# Editing a minibinder against UPF0235 protein emb_1c0171

Our target is UPF0235 protein emb_1c0171, from Actinomycetota.

Here is its sequence: MGVVFGVKVTPKARSNGCDGWSGAELAVRVTAAPDRGQANAAVCAVIADALGVPKSSVRVVRGHTSRHKLVEVDGVDEPDLERAFGPRPTPLL

And here is our starting minibinder: SNGEMARLFRDLEELLGMVEEAMDQADRKVEEARGSEEKERRYRRLFREFSFLFGAIVMILHGRREALTAAVLQSARVRYANLKRALDA

Here is the predicted structure of the unmutated complex.
């Protein structure tokens, strides 16, 4: 069972990493240039490393050319996200 | 009906795309506002508000699909319109 969440990407950063939630998006820094292929692969790698899952379990499902992406991760649940990145804001409509 | 629900989901998906574009616009306006702390703070606040709307829509599309009704969609549209008006002002 997988989860989907928003990610805000900062490309060309000094180091790779996750900086917690900024609004409803996980803030992710990557050293890769904003080339959509390289940045997307780097984002998936950073998230996979943080969650302790295979990189193949992480994919960009929306926003391939945007700094605002949707990422899906298989094999984790909401508590796994919260353990890795802190409490996830989940505003209701 | 199944047709009505399919239409609601398509409309919500479209709205999600519009919110995403507004977030990109807000990011650009923050960058363009360098040198004005007041404008920069204003656009950052708008970005955050769009981000919360984005997250709420994602939660419905990818978690709580049964929560979607015409009223919920309309509420999301109204929030988008208010935020977009402020962004474009």
């Amino acid at each position: 069972m997988g989860v989907v969440f928003g990610v805000k990407v900062t490309p060309k950063a000094r180091s790779n990493g996750c900086d917690g939630w900024s609004g409803a998006e996980l803030a992710v820094r990557v050293t890769a240039a904003p080339d959509r292929g390289q940045a997307n692969a780097a984002v998936c790698a950073v998230i996979a490393d943080a969650l302790g899952v295979p990189k193949s379990s992480v994919r960009v499902v929306r926003g391939h050319t945007s700094r605002h992406k949707l990422v899906e991760v298989d094999g984790v649940d909401e508590p796994d996200l919260e353990r890795a990145f802190g409490p996830r804001p989940t505003p209701l409509l | 009906s199944n047709g009505e629900m399919a239409r609601l989901f398509r409309d919500l998906e479209e709205l999600l795309g519009m919110v995403e574009e507004a977030m990109d616009q807000a990011d650009r306006k923050v960058e363009e506002a360098r040198g004005s702390e007041e404008k920069e703070r204003r656009y950052r606040r708008l970005f955050r508000e769009f981000s919360f709307l984005f997250g709420a829509i994602v939660m419905i599309l990818h978690g709580r699909r049964e929560a979607l009704t015409a009223a919920v969609l309309q509420s999301a549209r109204v929030r988008y319109a208010n935020l977009k008006r402020a962004l474009d002002a």

Every structure and every effect on binding is computed, not measured.

## F52I

When we introduce F52I into the starting design, our first template, predicted binding weakens. Phe52, on the binder's second helix, rests against the target's Gly23, Pro89 and Pro91. With isoleucine, the binder cannot be placed reliably. Perhaps those loop residues suit a flat ring better than a branched side chain. We keep phenylalanine.

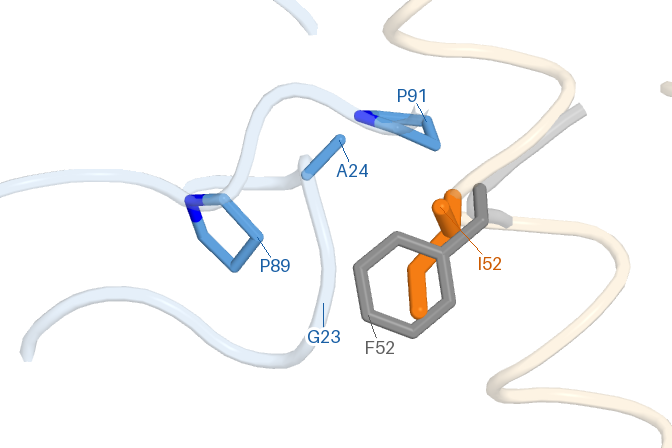
F52I beside target Gly23, Ala24, Pro89 and Pro91, with the old side chain gray, the new one orange and the target's residues blue. Each close-up shows one of several predicted models, with close polar atoms joined by dashes; a bond that most other predictions lack is treated as absent in the text.

## F54M

Assuming the binder acquires F54M, we expect a far more stable complex. Phe54, also on helix 2, leans on target Leu70, whereas methionine lightly brushes Gly6, Ala24, Glu25 and Leu70. Elsewhere, binder Val58 and Met59 gain contacts with target Val4 and Arg88, respectively, while binder Phe47 leaves target Lys8. A flexible side chain may let the whole helix settle better. This becomes the template.

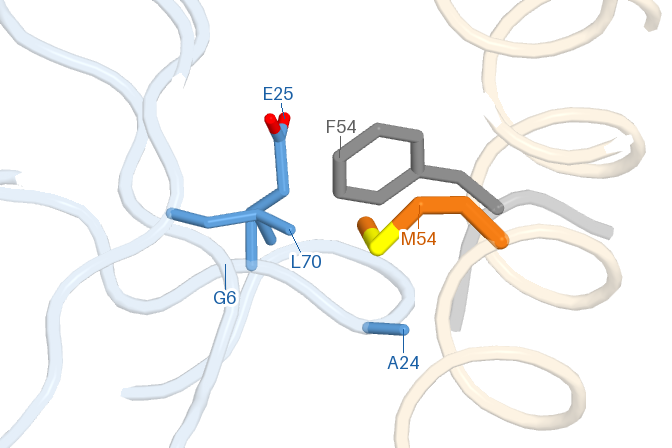
F54M among target Gly6, Ala24, Glu25 and Leu70.

## L16Q

With L16Q, the modelled association seems to deteriorate sharply. Leu16, on the binder's first helix, lies against target Arg62. Remember that arginine has a stretch of hydrocarbon behind its charge, which leucine can cover. The glutamine design gives no trustworthy arrangement, so we can only suspect that this fit is lost. Leucine stays.

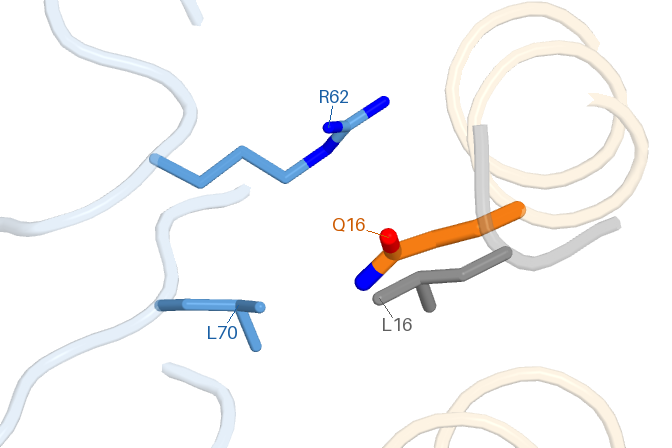
L16Q with target Arg62 and Leu70.

## D24G

When D24G enters the template, binding is predicted to weaken. Asp24, on binder helix 1, makes a hydrogen bond to target Ser66, and glycine holds no lasting contact. Glycine also tends to loosen helices, so the cost could come from the backbone as well as the missing side chain. We set this edit aside.

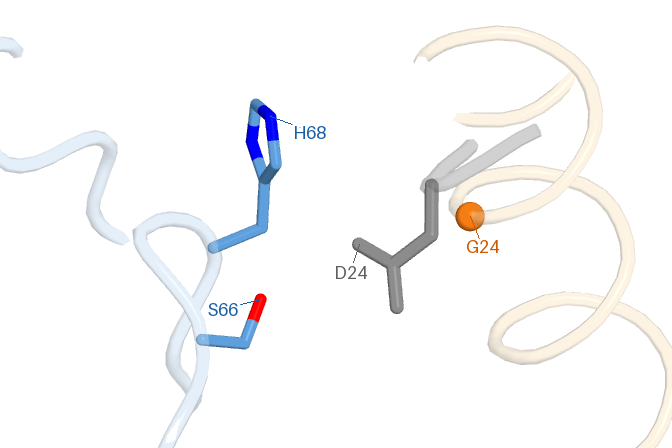
D24G near target Ser66 and His68.

## I60V

If the binder acquires I60V, the computed complex is about as stable as before. On helix 2, Ile60 only grazes target Leu93, and the smaller valine actually sits against it more fully. Binder Ala56 picks up target Leu92, while binder Met59 loses target Arg88. These changes may simply cancel, and the template keeps isoleucine.

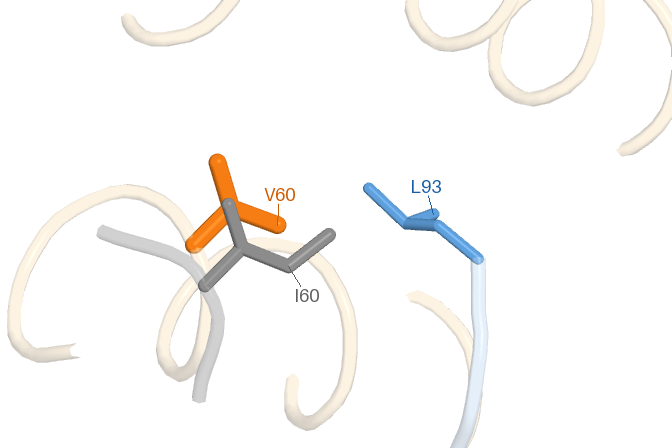
I60V next to target Leu93.

## S51W

With S51W, the predicted association falls off badly. Ser51, on binder helix 2, forms a hydrogen bond to the backbone of target Ala24. With tryptophan, we have no dependable model of the complex. My guess is that such a large, rigid ring cannot fit so close to the target's loop. We stay with serine.

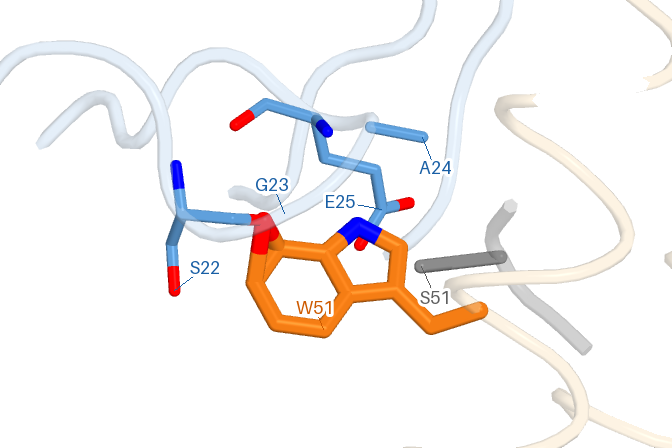
S51W alongside target Ser22, Gly23, Ala24 and Glu25.

## L16M

When we put L16M into the template, predicted binding is greatly weakened. Leucine's contact with target Arg62 gives way to a complex too uncertain to interpret. Notice that methionine is nonpolar too, so greasiness alone appears insufficient here, and leucine's branched shape may matter. The template is unchanged.

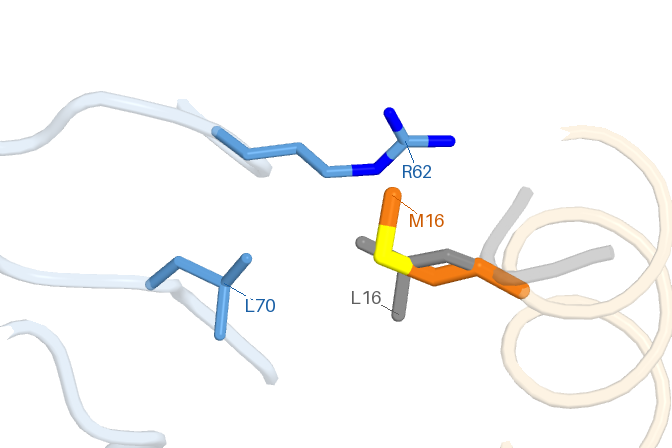
L16M with target Arg62 and Leu70.

## H62Y

Give the binder H62Y, and the complex is expected to be more stable. Histidine and tyrosine at this helix 2 position both touch target Val4, but the larger ring may cover that nonpolar side chain better. Binder Arg79 also gains a hydrogen bond to the backbone of target Leu92, which could contribute. We carry Tyr62 forward with Met54.

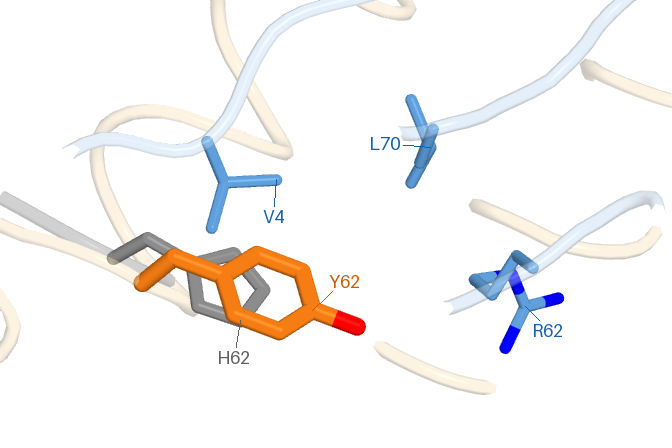
H62Y near target Val4, Arg62 and Leu70.

## F52Y

With F52Y, the modelled association seems to hold. In this template, binder Phe52 meets target Gly23 and Pro89, and tyrosine keeps both while reaching Pro91. Set beside the isoleucine result, this suggests that the aromatic ring is what counts and that a hydroxyl adds little. We retain phenylalanine.

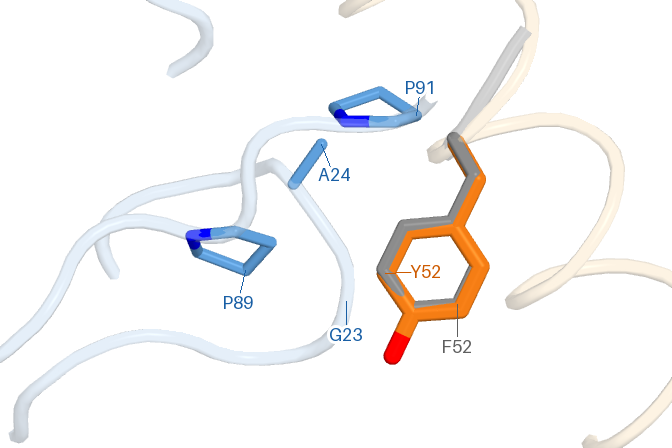
F52Y beside target Gly23, Ala24, Pro89 and Pro91.

## D27A

When D27A is introduced, computed binding becomes much weaker. Asp27, on binder helix 1, lies against target Arg67, forms a salt bridge with it and hydrogen-bonds to target His68. Alanine can make neither bond and hardly reaches His68. A new contact between binder Arg48 and target Gly23 apparently cannot compensate, so aspartate stays.

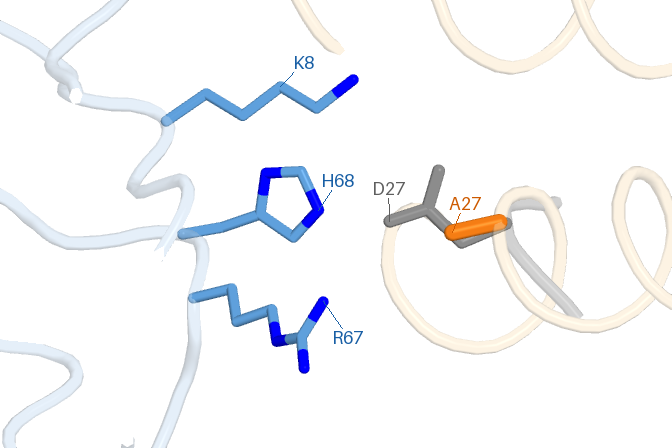
D27A with target Lys8, Arg67 and His68.

## F47Q

Assuming the binder takes on F47Q, we predict a far more stable complex. On helix 2, Phe47 rests on target His68, while glutamine just skims target Lys8. Now consider the neighbors: binder Met23 gains contact with His68, and binder Asp27 forms a salt bridge with Lys8. Removing the ring plausibly gives them better access to this polar patch. Gln47 joins the template.

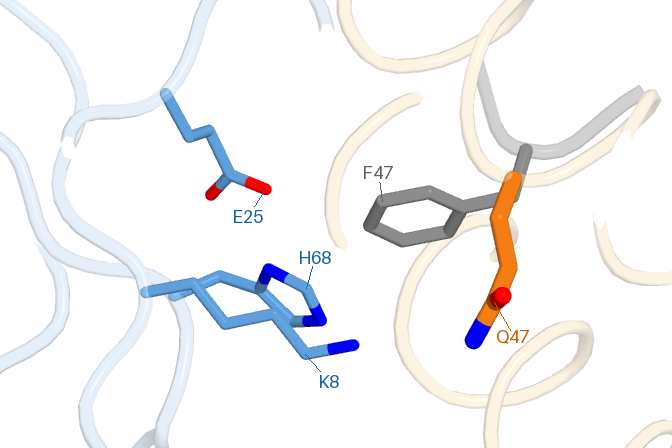
F47Q among target Lys8, Glu25 and His68.

## D24E

With D24E, the predicted association stays about level. Binder Asp24 now makes only glancing contact with target Ser66 and His68. The longer glutamate reaches Ser66 with a hydrogen bond, but a bond that competes with water may be worth little. We leave the template alone.

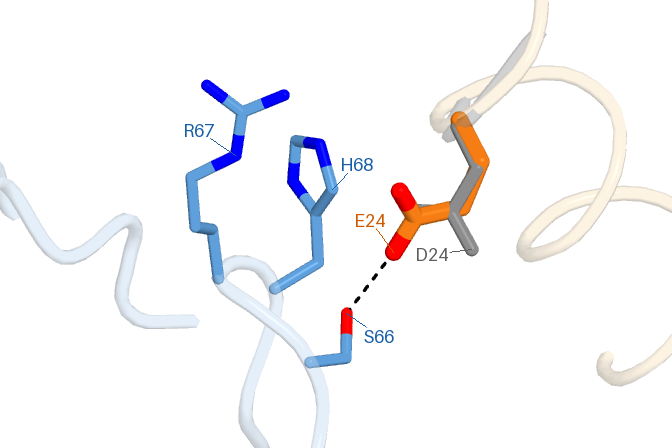
D24E near target Ser66, Arg67 and His68.

## R79Y

When R79Y goes into the template, predicted binding is essentially unchanged. Arg79, on the binder's third helix, hydrogen-bonds to the backbone of target Leu92. Tyrosine trades that for a faint touch on target Leu93, which suggests that the bond is dispensable. With nothing gained, we keep arginine.

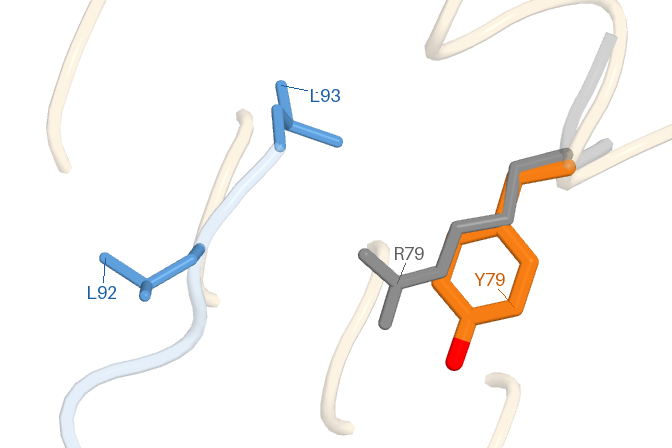
R79Y beside target Leu92 and Leu93.

## L16W

Should the binder acquire L16W, we expect a less stable complex. Tryptophan keeps leucine's contact with target Arg62 and adds Leu70. Other contacts shift: binder Arg48, Ser51 and Met59 gain partners, but binder Phe52 loses target Pro91, and binder Val58 loses target Val4. The bulky ring may nudge the binder into a poorer fit, and we drop the edit.

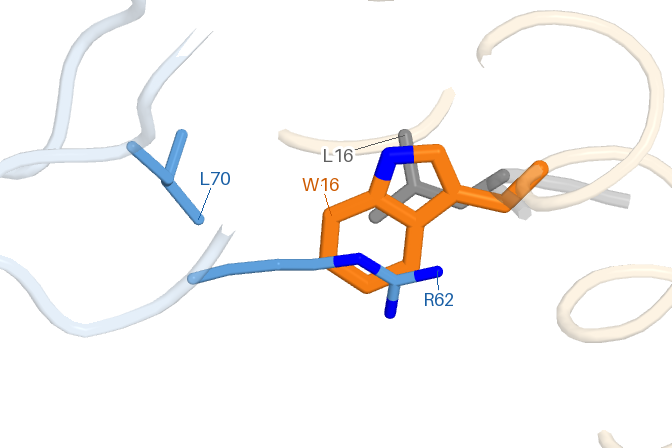
L16W with target Arg62 and Leu70.

## L16A

With L16A, the computed association seems to deteriorate. Alanine scarcely reaches target Arg62, and binder Glu20 stops packing against that arginine too. Binder Met54 loses target Glu25, although binder Ser51 gains it and binder Asp24 bonds to target Ser66. Alanine is probably too short to do leucine's job, so Leu16 remains.

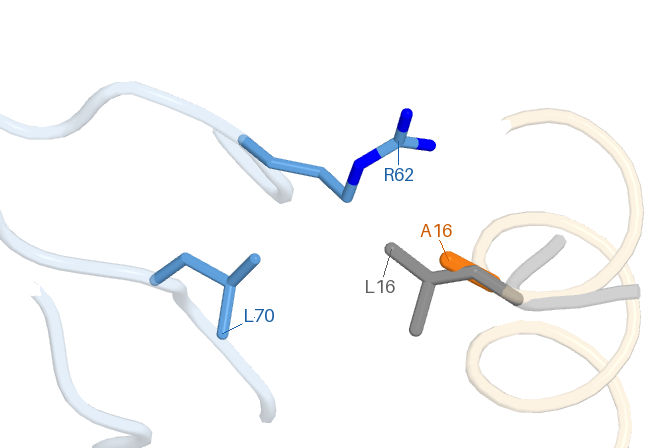
L16A with target Arg62 and Leu70.

## M23Y

When we introduce M23Y, predicted binding weakens severely. Met23, on binder helix 1, sits against target Glu25 and His68. Tyrosine keeps both and adds a hydrogen bond to Glu25, while binder Met59 gains target Arg88 and Pro91. However, binder Asp27 loses its salt bridge to target Lys8. The ring may crowd this patch, though the contacts alone don't explain so large a drop. We keep methionine.

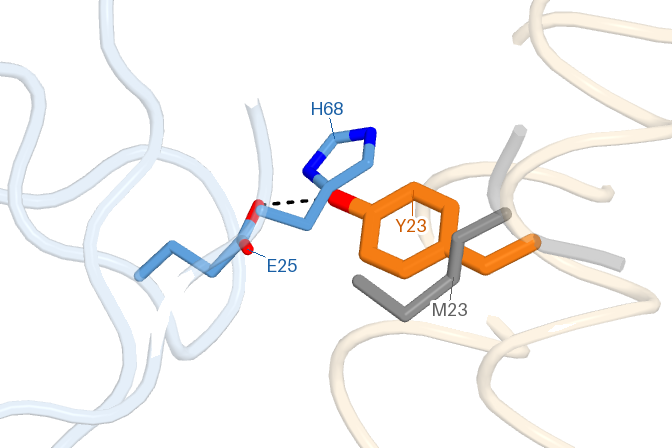
M23Y next to target Glu25 and His68.

## S51M

Assuming the binder acquires S51M, the modelled complex is about as stable as before. Serine's hydrogen bond is replaced by packing against target Gly23, Ala24 and Glu25. Binder Asp24 and Met59 gain contacts, binder Met23 and Phe52 lose some, and the bridge from Asp27 to target Lys8 goes. Methionine can presumably bend to fit where tryptophan cannot. Serine stays in the template.

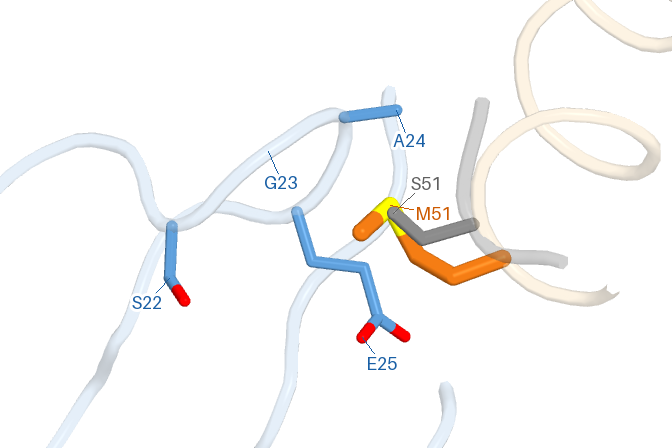
S51M alongside target Ser22, Gly23, Ala24 and Glu25.

## D24Q

With D24Q, the predicted association seems to hold steady. Glutamine, like aspartate, only brushes target Ser66 and His68. The negative charge therefore looks unnecessary at this binder position, which fits the idea that glycine's penalty involves the helix itself. We keep Asp24.

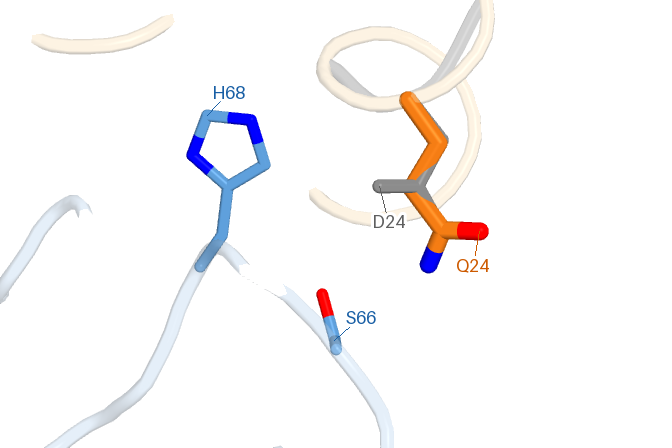
D24Q near target Ser66 and His68.

## M59E

When M59E is introduced into the template, computed binding is left much the same. Met59, on binder helix 2, touches target Thr90, whereas glutamate ends up near target Glu78, another negative charge. You might expect a penalty, and the contacts don't explain its absence. We do not carry the edit forward.

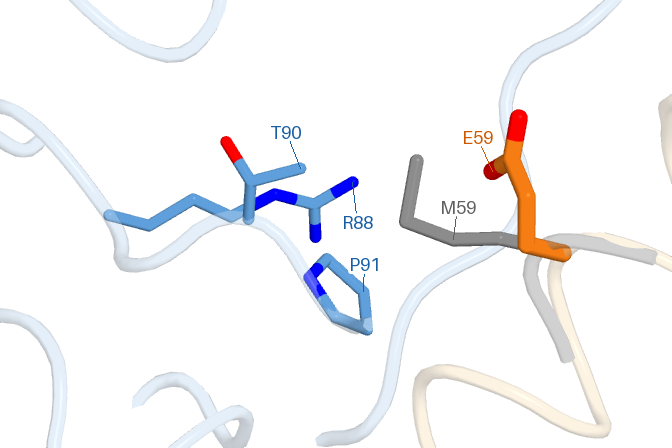
M59E with target Arg88, Thr90 and Pro91.

## F47Q, F54M and H62Y together

The best design overall carries F47Q, F54M and H62Y. It is predicted to bind far better than the start, and its interface is modelled with confidence.

Here is its sequence: SNGEMARLFRDLEELLGMVEEAMDQADRKVEEARGSEEKERRYRRLQREFSFLMGAIVMILYGRREALTAAVLQSARVRYANLKRALDA

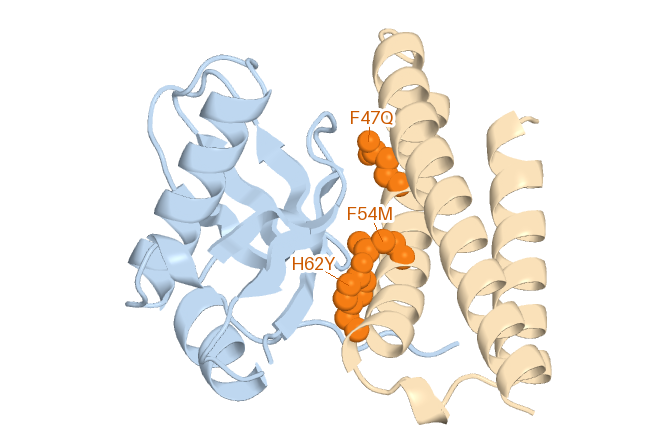
The whole final complex, with the target pale blue, the binder pale orange and the side chains changed by F47Q, F54M and H62Y as orange spheres.

So what does this target want from a binder? On helix 1, the predictions favor leucine at position 16 against target Arg62, where binder Glu20 also makes a salt bridge. They favor flexible Met23 against target Glu25 and His68, and acidic Asp27 within reach of target His68 and a positive partner, Lys8 in the final design.

On helix 2, they favor an aromatic ring at 52 against the target's prolines, methionine at 54 over target Gly6 and Glu25, and tyrosine at 62 on target Val4 and Leu70. Position 47 does better with polar glutamine, and 51 accepts serine or methionine. Binder positions 59, 60 and 79 tolerate the edits tried.

The predictions argue against phenylalanine at 47 or 54, tyrosine at 23, tryptophan at 51 and isoleucine at 52. They also disfavor glycine at 24, alanine at 27 and every tested replacement for Leu16. Above all, they favor side chains that let their neighbors fit, since added contacts alone do not reliably improve predicted binding.